Mutating a nanobody against an FMN-binding protein from Granulicella sibirica

The target was a pyridoxamine 5'-phosphate oxidase-related, FMN-binding protein from Granulicella sibirica, or possibly one domain of it.

Target sequence: MPHLVTLLPDGTPRTSPAWFSYDGEFLKFTATTSHIVYTTIATNPHVAVSIADPQYGMRYLEIRGVIEKIEPDPEATLLYAVGKKHNYEFAPQAVLPAPRVILWMRPTATTSFNGSK

Starting nanobody, numbered sequentially along the chain: EVQLVESGGGLVQAGGSLRLSCVASGITVSTSSLAWYRQPPGNERDWVATIIGSSTSYADSVKGRFTVSRDNAKNTLYLQMNSLEPEDTATYYCWDLKHNIWGQGTLVTVSS

Computed backbone of the complex, before any changes:
């Protein structure tokens, strides 16, 4: 399970679990405009993702980057696509609380740790 | 009530320049996250640029030619468009991300 780190307006970090789609250039995250992930990146677009190895938690990949594009997704296409990839059914679109967007993260740096030592 | 009004569009020859304006009311441009989109005739809206805080980002097709800036005194977002190409022909919209509000658009036509 990836964990996304965003910065509050005062520079304080926060983290939450987040599935994403990767197209070879961007990591794409789904959010609503009322969700704290969106409201934090609306003031500071610098983010990081931590992905731990499910078999050995000391082995991980960190990706740092910047949210470059925010795209309307009124049909929640990314939400349902990442749900399908992870065998999870999300609630129908008609009950969503606020406009949904796709957040496009460009990777700028990576760090990895093998955990073997 | 949040309103965005685009202006500055028109007919320009390829290689020319235009500056678009997005005048805002009901929000403060200096502290808002805003974007420019464009809709070519007969096509869907395409992302052009985003400004969040001091960070600006651009679609690959406009990088190096287009620049986003704010004028806080006039509560206005600008899009400076240089080296215009016929493919830049579109209606240009500004978008307030937080409130999901769009302007009415301003038409840019680039002739060859």
């Amino acid at each position: 399970m990836p964990h996304l780190v965003t910065l509050l307006p005062d520079g304080t970090p926060r983290t939450s679990p987040a599935w994403f789609s990767y197209d070879g250039e961007f990591l794409k995250f789904t959010a609503t405009t009322s969700h704290i992930v969106y409201t934090t990146i609306a003031t500071n677009p610098h983010v990081a993702v931590s992905i731990a190895d499910p078999q050995y938690g000391m082995r991980y990949l960190e990706i740092r980057g910047v949210i470059e594009k925010i795209e309307p997704d009124p049909e929640a296409t990314l939400l349902y696509a990442v749900g399908k990839k992870h065998n999870y059914e999300f609630a129908p679109q008609a009950v969503l609380p606020a406009p949904r967007v796709i957040l496009w993260m460009r990777p700028t740096a990576t760090t990895s740790f093998n955990g073997s030592k | 009530e949040v309103q965005l009004v685009e202006s500055g569009g028109g007919l320009v020859q390829a290689g020319g320049s235009l500056r678009l304006s997005c005048v805002a009311s009901g929000i403060t441009v200096s502290t808002s996250s805003l974007a420019w989109y464009r809709q070519p005739p007969g096509n869907e809206r395409d992302w052009v640029a985003t400004i969040i805080g001091s960070s600006t980002s651009y679609a690959d097709s406009v990088k190096g030619r287009f620049t986003v800036s704010r004028d806080n005194a006039k509560n206005t977002l600008y899009l400076q468009m240089n080296s215009l190409e016929p493919e830049d022909t579109a209606t240009y919209y500004c978008w307030d991300l937080k409130h999901n509000i769009w302007g009415q658009g301003t038409l840019v036509t680039v002739s060859s």

The structures and effects described here are a model's predictions and have not been verified by measurement.

The first round changed the binder's S to K at position 33, in CDR1. The serine lay against the target's helical residue A42 and hydrogen-bonded to its backbone. When lysine was put in, predicted affinity fell sharply. The model could no longer place the binder reliably, and the starting design remained the baseline. A long, charged side chain was probably hard to accommodate so close to the helix.

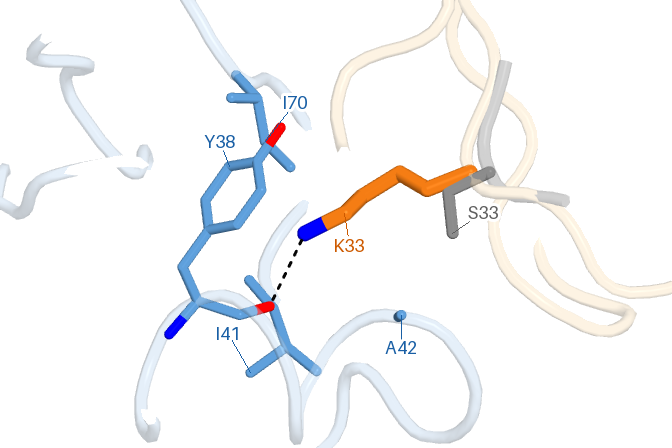
S to K at position 33 is shown with target residues Y38, I41, A42 and I70, with the old side chain in gray, the new one in orange and the target's residues in blue. In every panel, a dashed line is a polar contact in that particular model; the text counts only contacts that most of the models share.

The second round changed S to Y at position 33 and W to T at position 95, in CDR3. The serine met target A42, while the tryptophan rested on target I70 and P72. The variant was predicted to bind far less strongly than the baseline and was dropped. Its placement was uncertain. Tyrosine may have crowded the helix, or threonine may have left a hydrophobic patch uncovered.

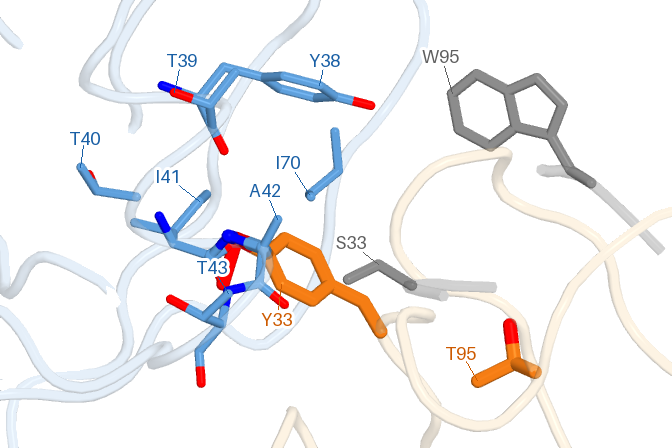
S to Y at position 33 and W to T at position 95 are shown with target residues including Y38, A42 and I70.

The third round changed W to F at position 95 and L to I at position 97. Both original residues touched target I70, and the leucine's backbone also hydrogen-bonded to target Y38. The computed result fell far short of the baseline, with no dependable binding geometry, and neither mutation was kept. Both preserved hydrophobic character, so side-chain shape probably mattered at one or both sites.

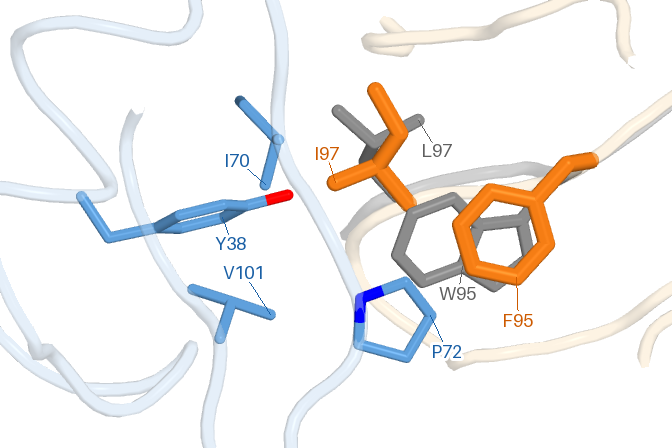
W to F at position 95 and L to I at position 97 are shown with target Y38, I70, P72 and V101.

The fourth round changed I to V at position 52, in CDR2, where the isoleucine nestled against target A42, T43 and P45. The predicted grip loosened greatly, and the mutation was discarded. No clear arrangement of the complex emerged. Valine is only one carbon smaller, which suggested that this site needed to be filled closely.

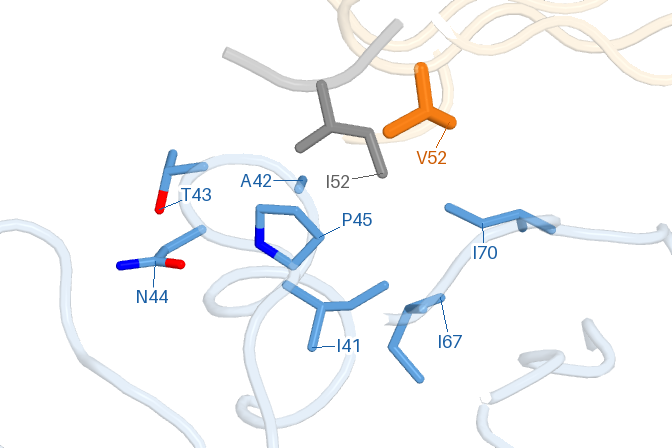
I to V at position 52 is shown with target residues including I41, A42, T43 and P45.

The fifth round changed S to N at position 33, again replacing the serine beside target A42. The model reported severely impaired binding and could not settle on a position for the binder, so the baseline stood. Asparagine can form hydrogen bonds, but like lysine it reaches farther than serine, and space may have been the limitation.

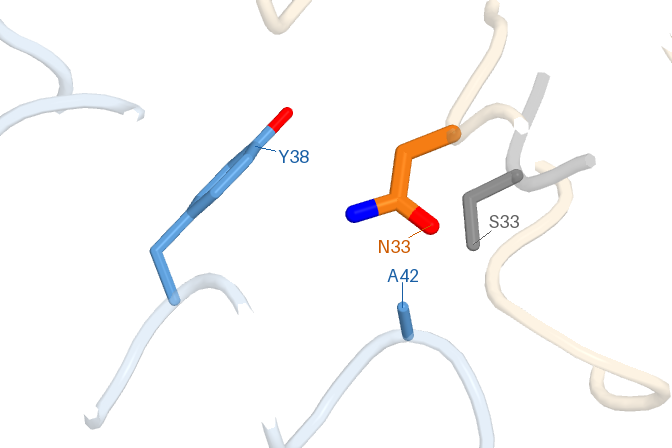
N replaces S at position 33 near target Y38 and A42.

The sixth round changed S to V at position 55, in CDR2, and K to R at position 98, in CDR3. The serine only grazed target P45 and V66, and the lysine only grazed target Y38. Predicted affinity improved greatly, and this variant became the baseline. V55 now rested on target P45, while R98 made faint contact with target Y38, T39 and T43. A nonpolar side chain against the proline ring was a plausible source of the gain, although the two contributions could not be separated.

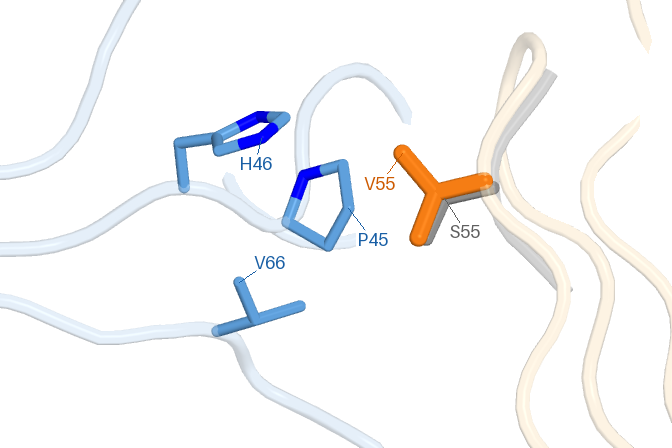
S to V at position 55 is shown with target P45, H46 and V66.

The seventh round changed L to V at position 97, where the leucine touched target I70 and bonded through its backbone to target Y38. With valine in place, predicted affinity rose, and the mutation joined the baseline. V97 lay against both Y38 and I70, without the earlier hydrogen bond. The binder's W95 gained contact with target E71 and V101, and the backbone of its R98 bonded to target T33, although its I52 lost contact with target T43. The shorter side chain probably allowed CDR3 to settle more snugly.

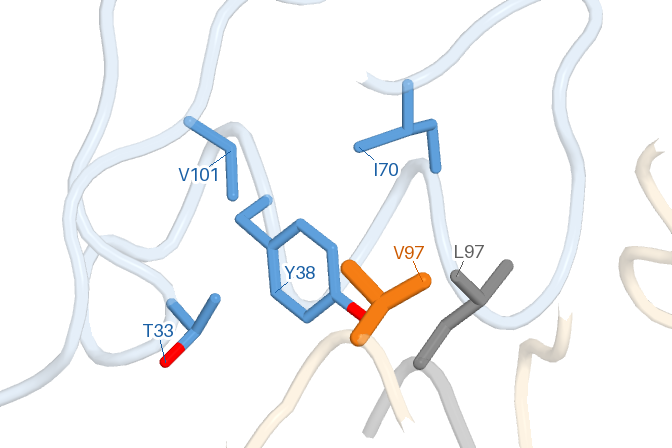
L to V at position 97 is shown with target T33, Y38, I70 and V101.

The eighth round changed I to V at position 52 and S to H at position 57, both in CDR2. The isoleucine now touched target A42, P45 and I70, and the serine touched target E68. Binding was predicted to be much weaker than for the baseline, and the pair was rejected. H57 still met E68, but V52 reached only A42 and P45, while the binder's T50 picked up contact with I70. The fourth round made the shorter residue at 52 the likelier cause.

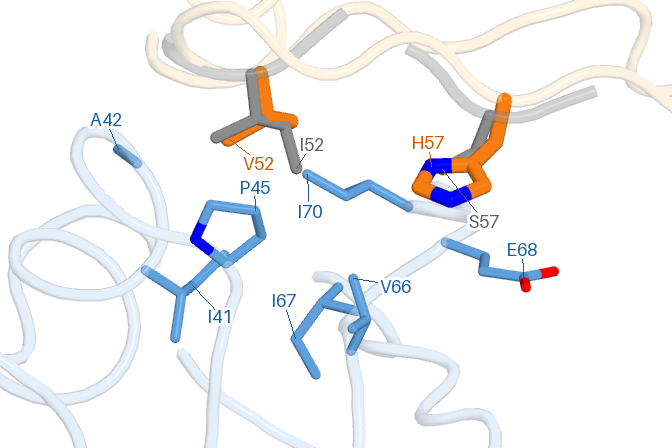
I to V at position 52 and S to H at position 57 are shown with target residues including A42, P45, E68 and I70.

The ninth round changed T to K at position 50 and I to K at position 52. The threonine hydrogen-bonded to the backbone of target E68, in a strand, and the isoleucine lay between that strand and the helix. In the prediction the variant underperformed the baseline badly, had no well-defined placement and was set aside. Although E68 is acidic, these positions faced backbone and nonpolar groups, where burying lysine would probably be costly.

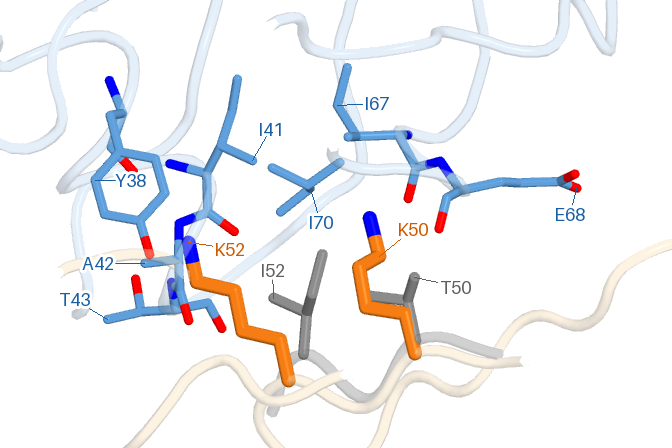
T to K at position 50 and I to K at position 52 are overlaid on the earlier design's pose, with target residues including A42, E68 and I70.

The tenth round changed T to W at position 50 and R to L at position 98. The threonine bonded to the backbone of target E68, and the arginine's own backbone bonded to target T33. The modelled grip loosened drastically, so the baseline was retained. The binder's orientation became unclear. Tryptophan lacks threonine's hydroxyl and may have been too large to sit against the strand, but losing the arginine could also have contributed.

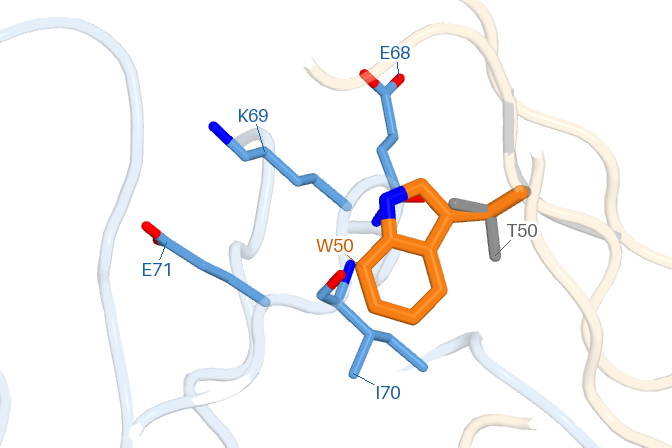
T to W at position 50 is overlaid on the earlier design's pose, with target E68, K69, I70 and E71.

The eleventh round changed I to F at position 52 and S to P at position 57, replacing the residue against target A42, P45 and I70 and the one against target E68. The model indicated impaired binding, and neither mutation was carried forward. F52 kept the old contacts and added target I41, I67 and E68, P57 still met E68, and the binder's T50 touched I70. The broader contact did not explain the decline. The ring may have fitted awkwardly, or proline may have strained the backbone.

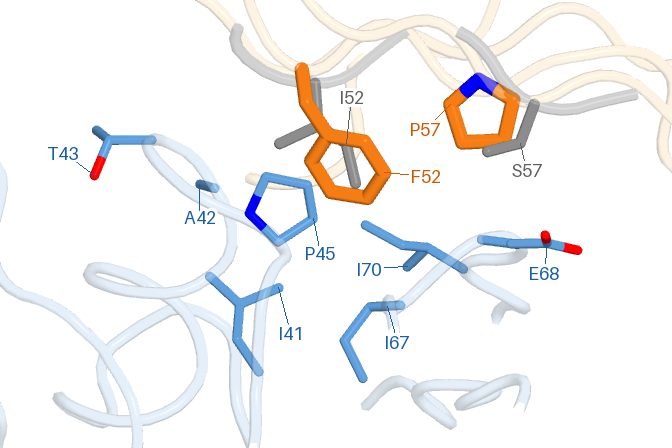
I to F at position 52 and S to P at position 57 are shown with target residues including I41, A42, P45, I67 and E68.

The twelfth round changed V to Y at position 55, where the valine rested on target P45. Predicted affinity held about steady, and the baseline kept its valine. Y55 spread across target N44, P45 and H46, and the binder's T50 again touched target I70. This site apparently had room for a large ring, but covering more than the proline brought no clear benefit.

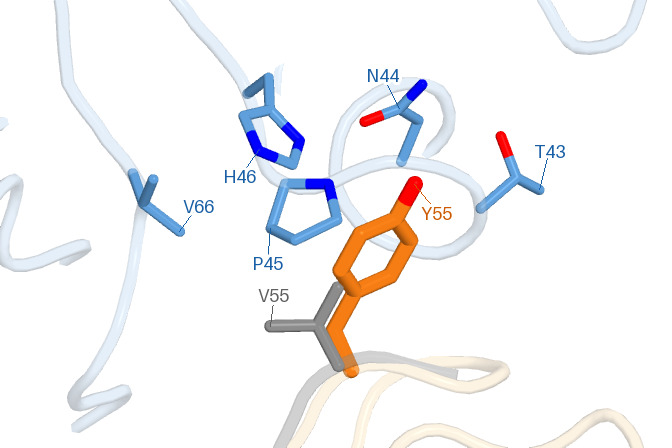
V to Y at position 55 is shown with target residues including N44, P45 and H46.

The thirteenth round changed W to F at position 95 and R to A at position 98. The tryptophan covered target I70, E71, P72 and V101, and the arginine's backbone bonded to target T33. With these mutations in the binder, predicted affinity dropped steeply, and both were abandoned. No trustworthy complex was obtained. As in the third round, phenylalanine may have been too small for the patch, though it was not tested alone in either case.

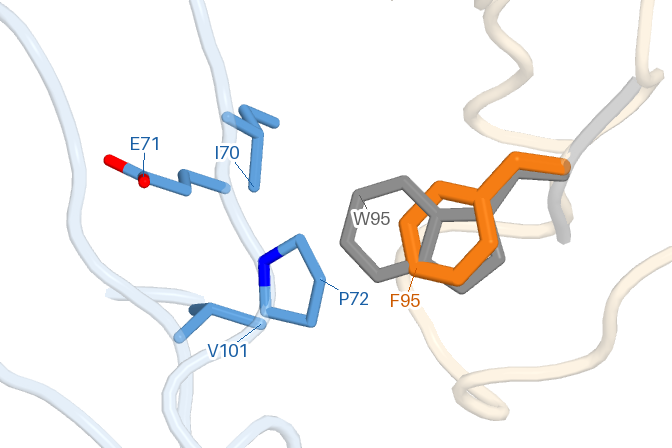
W to F at position 95 is overlaid on the earlier design's pose, with target I70, E71, P72 and V101.

The fourteenth round changed T to S at position 50 and N to G at position 100, in CDR3. The threonine bonded to the backbone of target E68, and the asparagine touched target P99. The variant was predicted to bind about as strongly as the baseline, which stayed unchanged. S50 preserved the hydrogen bond, suggesting that the hydroxyl mattered more than the methyl group, while G100 only brushed P99. The binder's I52 gained contact with target I67, and its S33 lost the bond to target A42 as its G53 formed a backbone-to-backbone bond there. These shifts may have offset one another.

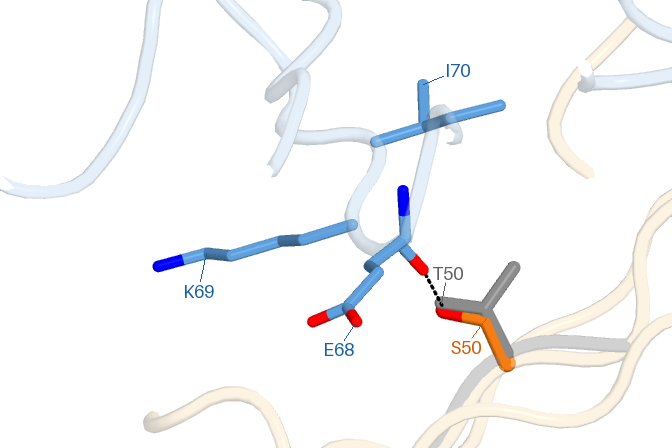
T to S at position 50 is shown with target E68, K69 and I70.

The fifteenth round changed V to I at position 55, beside target P45, and R to G at position 98, whose backbone bonded to target T33. The computed performance was far below the baseline, the binder could not be positioned with certainty, and the pair was dropped. Because position 55 had accepted tyrosine, suspicion fell more on the glycine, which may have made CDR3 too flexible.

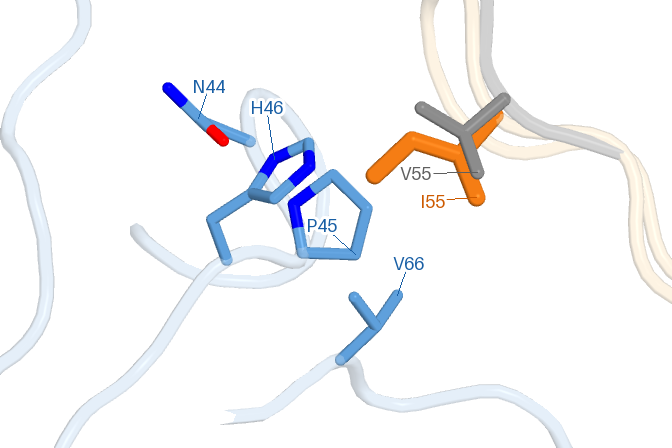
V to I at position 55 is overlaid on the earlier design's pose, with target N44, P45, H46 and V66.

The sixteenth round changed S to V at position 33 and N to Q at position 100. The serine bonded to the backbone of target A42, and the asparagine touched target P99. The predicted grip became far looser, and the baseline was kept. With the binding geometry unresolved, there were no contacts to show which mutation was responsible.

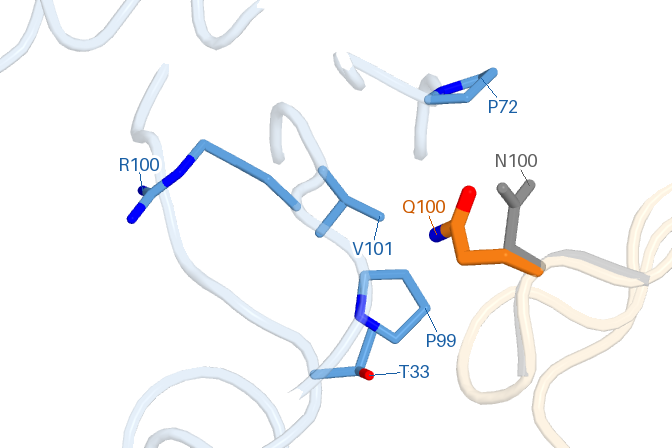
N to Q at position 100 is overlaid on the earlier design's pose, with target residues including P72, P99 and V101.

The seventeenth round changed S to V at position 33 and G to R at position 53, in CDR2. The serine bonded to the backbone of target A42, and the glycine made only glancing contact with target A42 and T43. The model indicated improved binding, and this variant became the baseline. V33 lay against A42 without a hydrogen bond, and R53 lay against T43. Both may have helped cover the end of the helix, but neither was tested alone. Valine's acceptance here suggested that the sixteenth round had suffered from its glutamine, unless R53 was compensating for the valine.

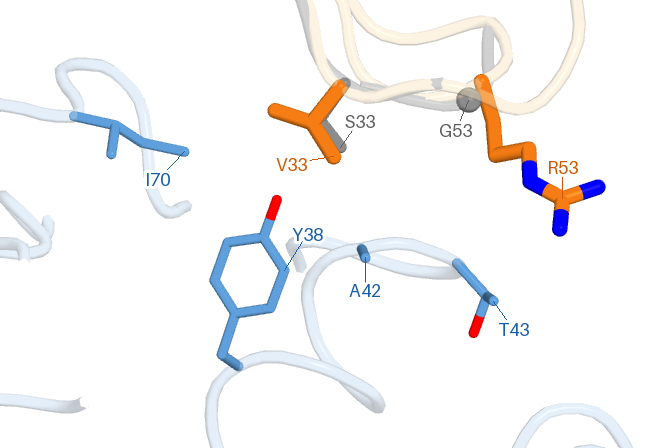
S to V at position 33 and G to R at position 53 are shown with target Y38, A42, T43 and I70.

This last variant was the best overall, with a confidently modelled interface and far better predicted binding than the starting design. It carried S to V at position 33, G to R at position 53, S to V at position 55, L to V at position 97 and K to R at position 98.

Final sequence: EVQLVESGGGLVQAGGSLRLSCVASGITVSTSVLAWYRQPPGNERDWVATIIRSVTSYADSVKGRFTVSRDNAKNTLYLQMNSLEPEDTATYYCWDVRHNIWGQGTLVTVSS

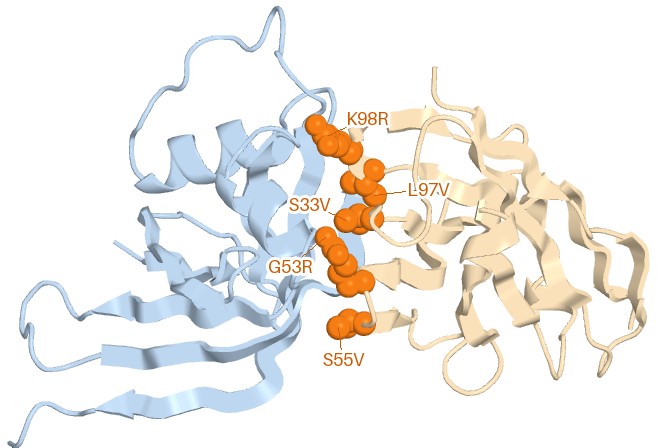
The whole final complex is shown with the target in pale blue, the binder in pale orange and the side chains that differ from the start as orange spheres.

The predictions favored a binder that fitted closely over the target's helix and loop from Y38 to P45 and its strand from E68 to P72. On the helix side, that meant a compact serine or valine at binder position 33, isoleucine at 52 and a side chain able to cover the target's proline, such as valine or tyrosine, at 55. Arginine at 53 suited target T43, at least alongside valine at 33. On the strand side, a small hydroxyl-bearing residue at 50 bonded to the backbone of target E68, tryptophan at 95 covered the patch around target I70 and P72, and valine at 97 bridged target Y38 and I70. The binder's framework supported these contacts, with Y37 bonding to the backbone of target I70, W47 lying against target E68 and K69, and D60 forming a salt bridge with target R106, though none of these three was varied.

The predictions argued against longer side chains at binder position 33 and against shortening the isoleucine at 52. With less certainty, because the mutations came in pairs, they also disfavored charge or bulk at 50 and 52, smaller residues at 95, glutamine at 100 and removal of the arginine at 98. Throughout, a close fit appeared to matter more than simply touching more of the target.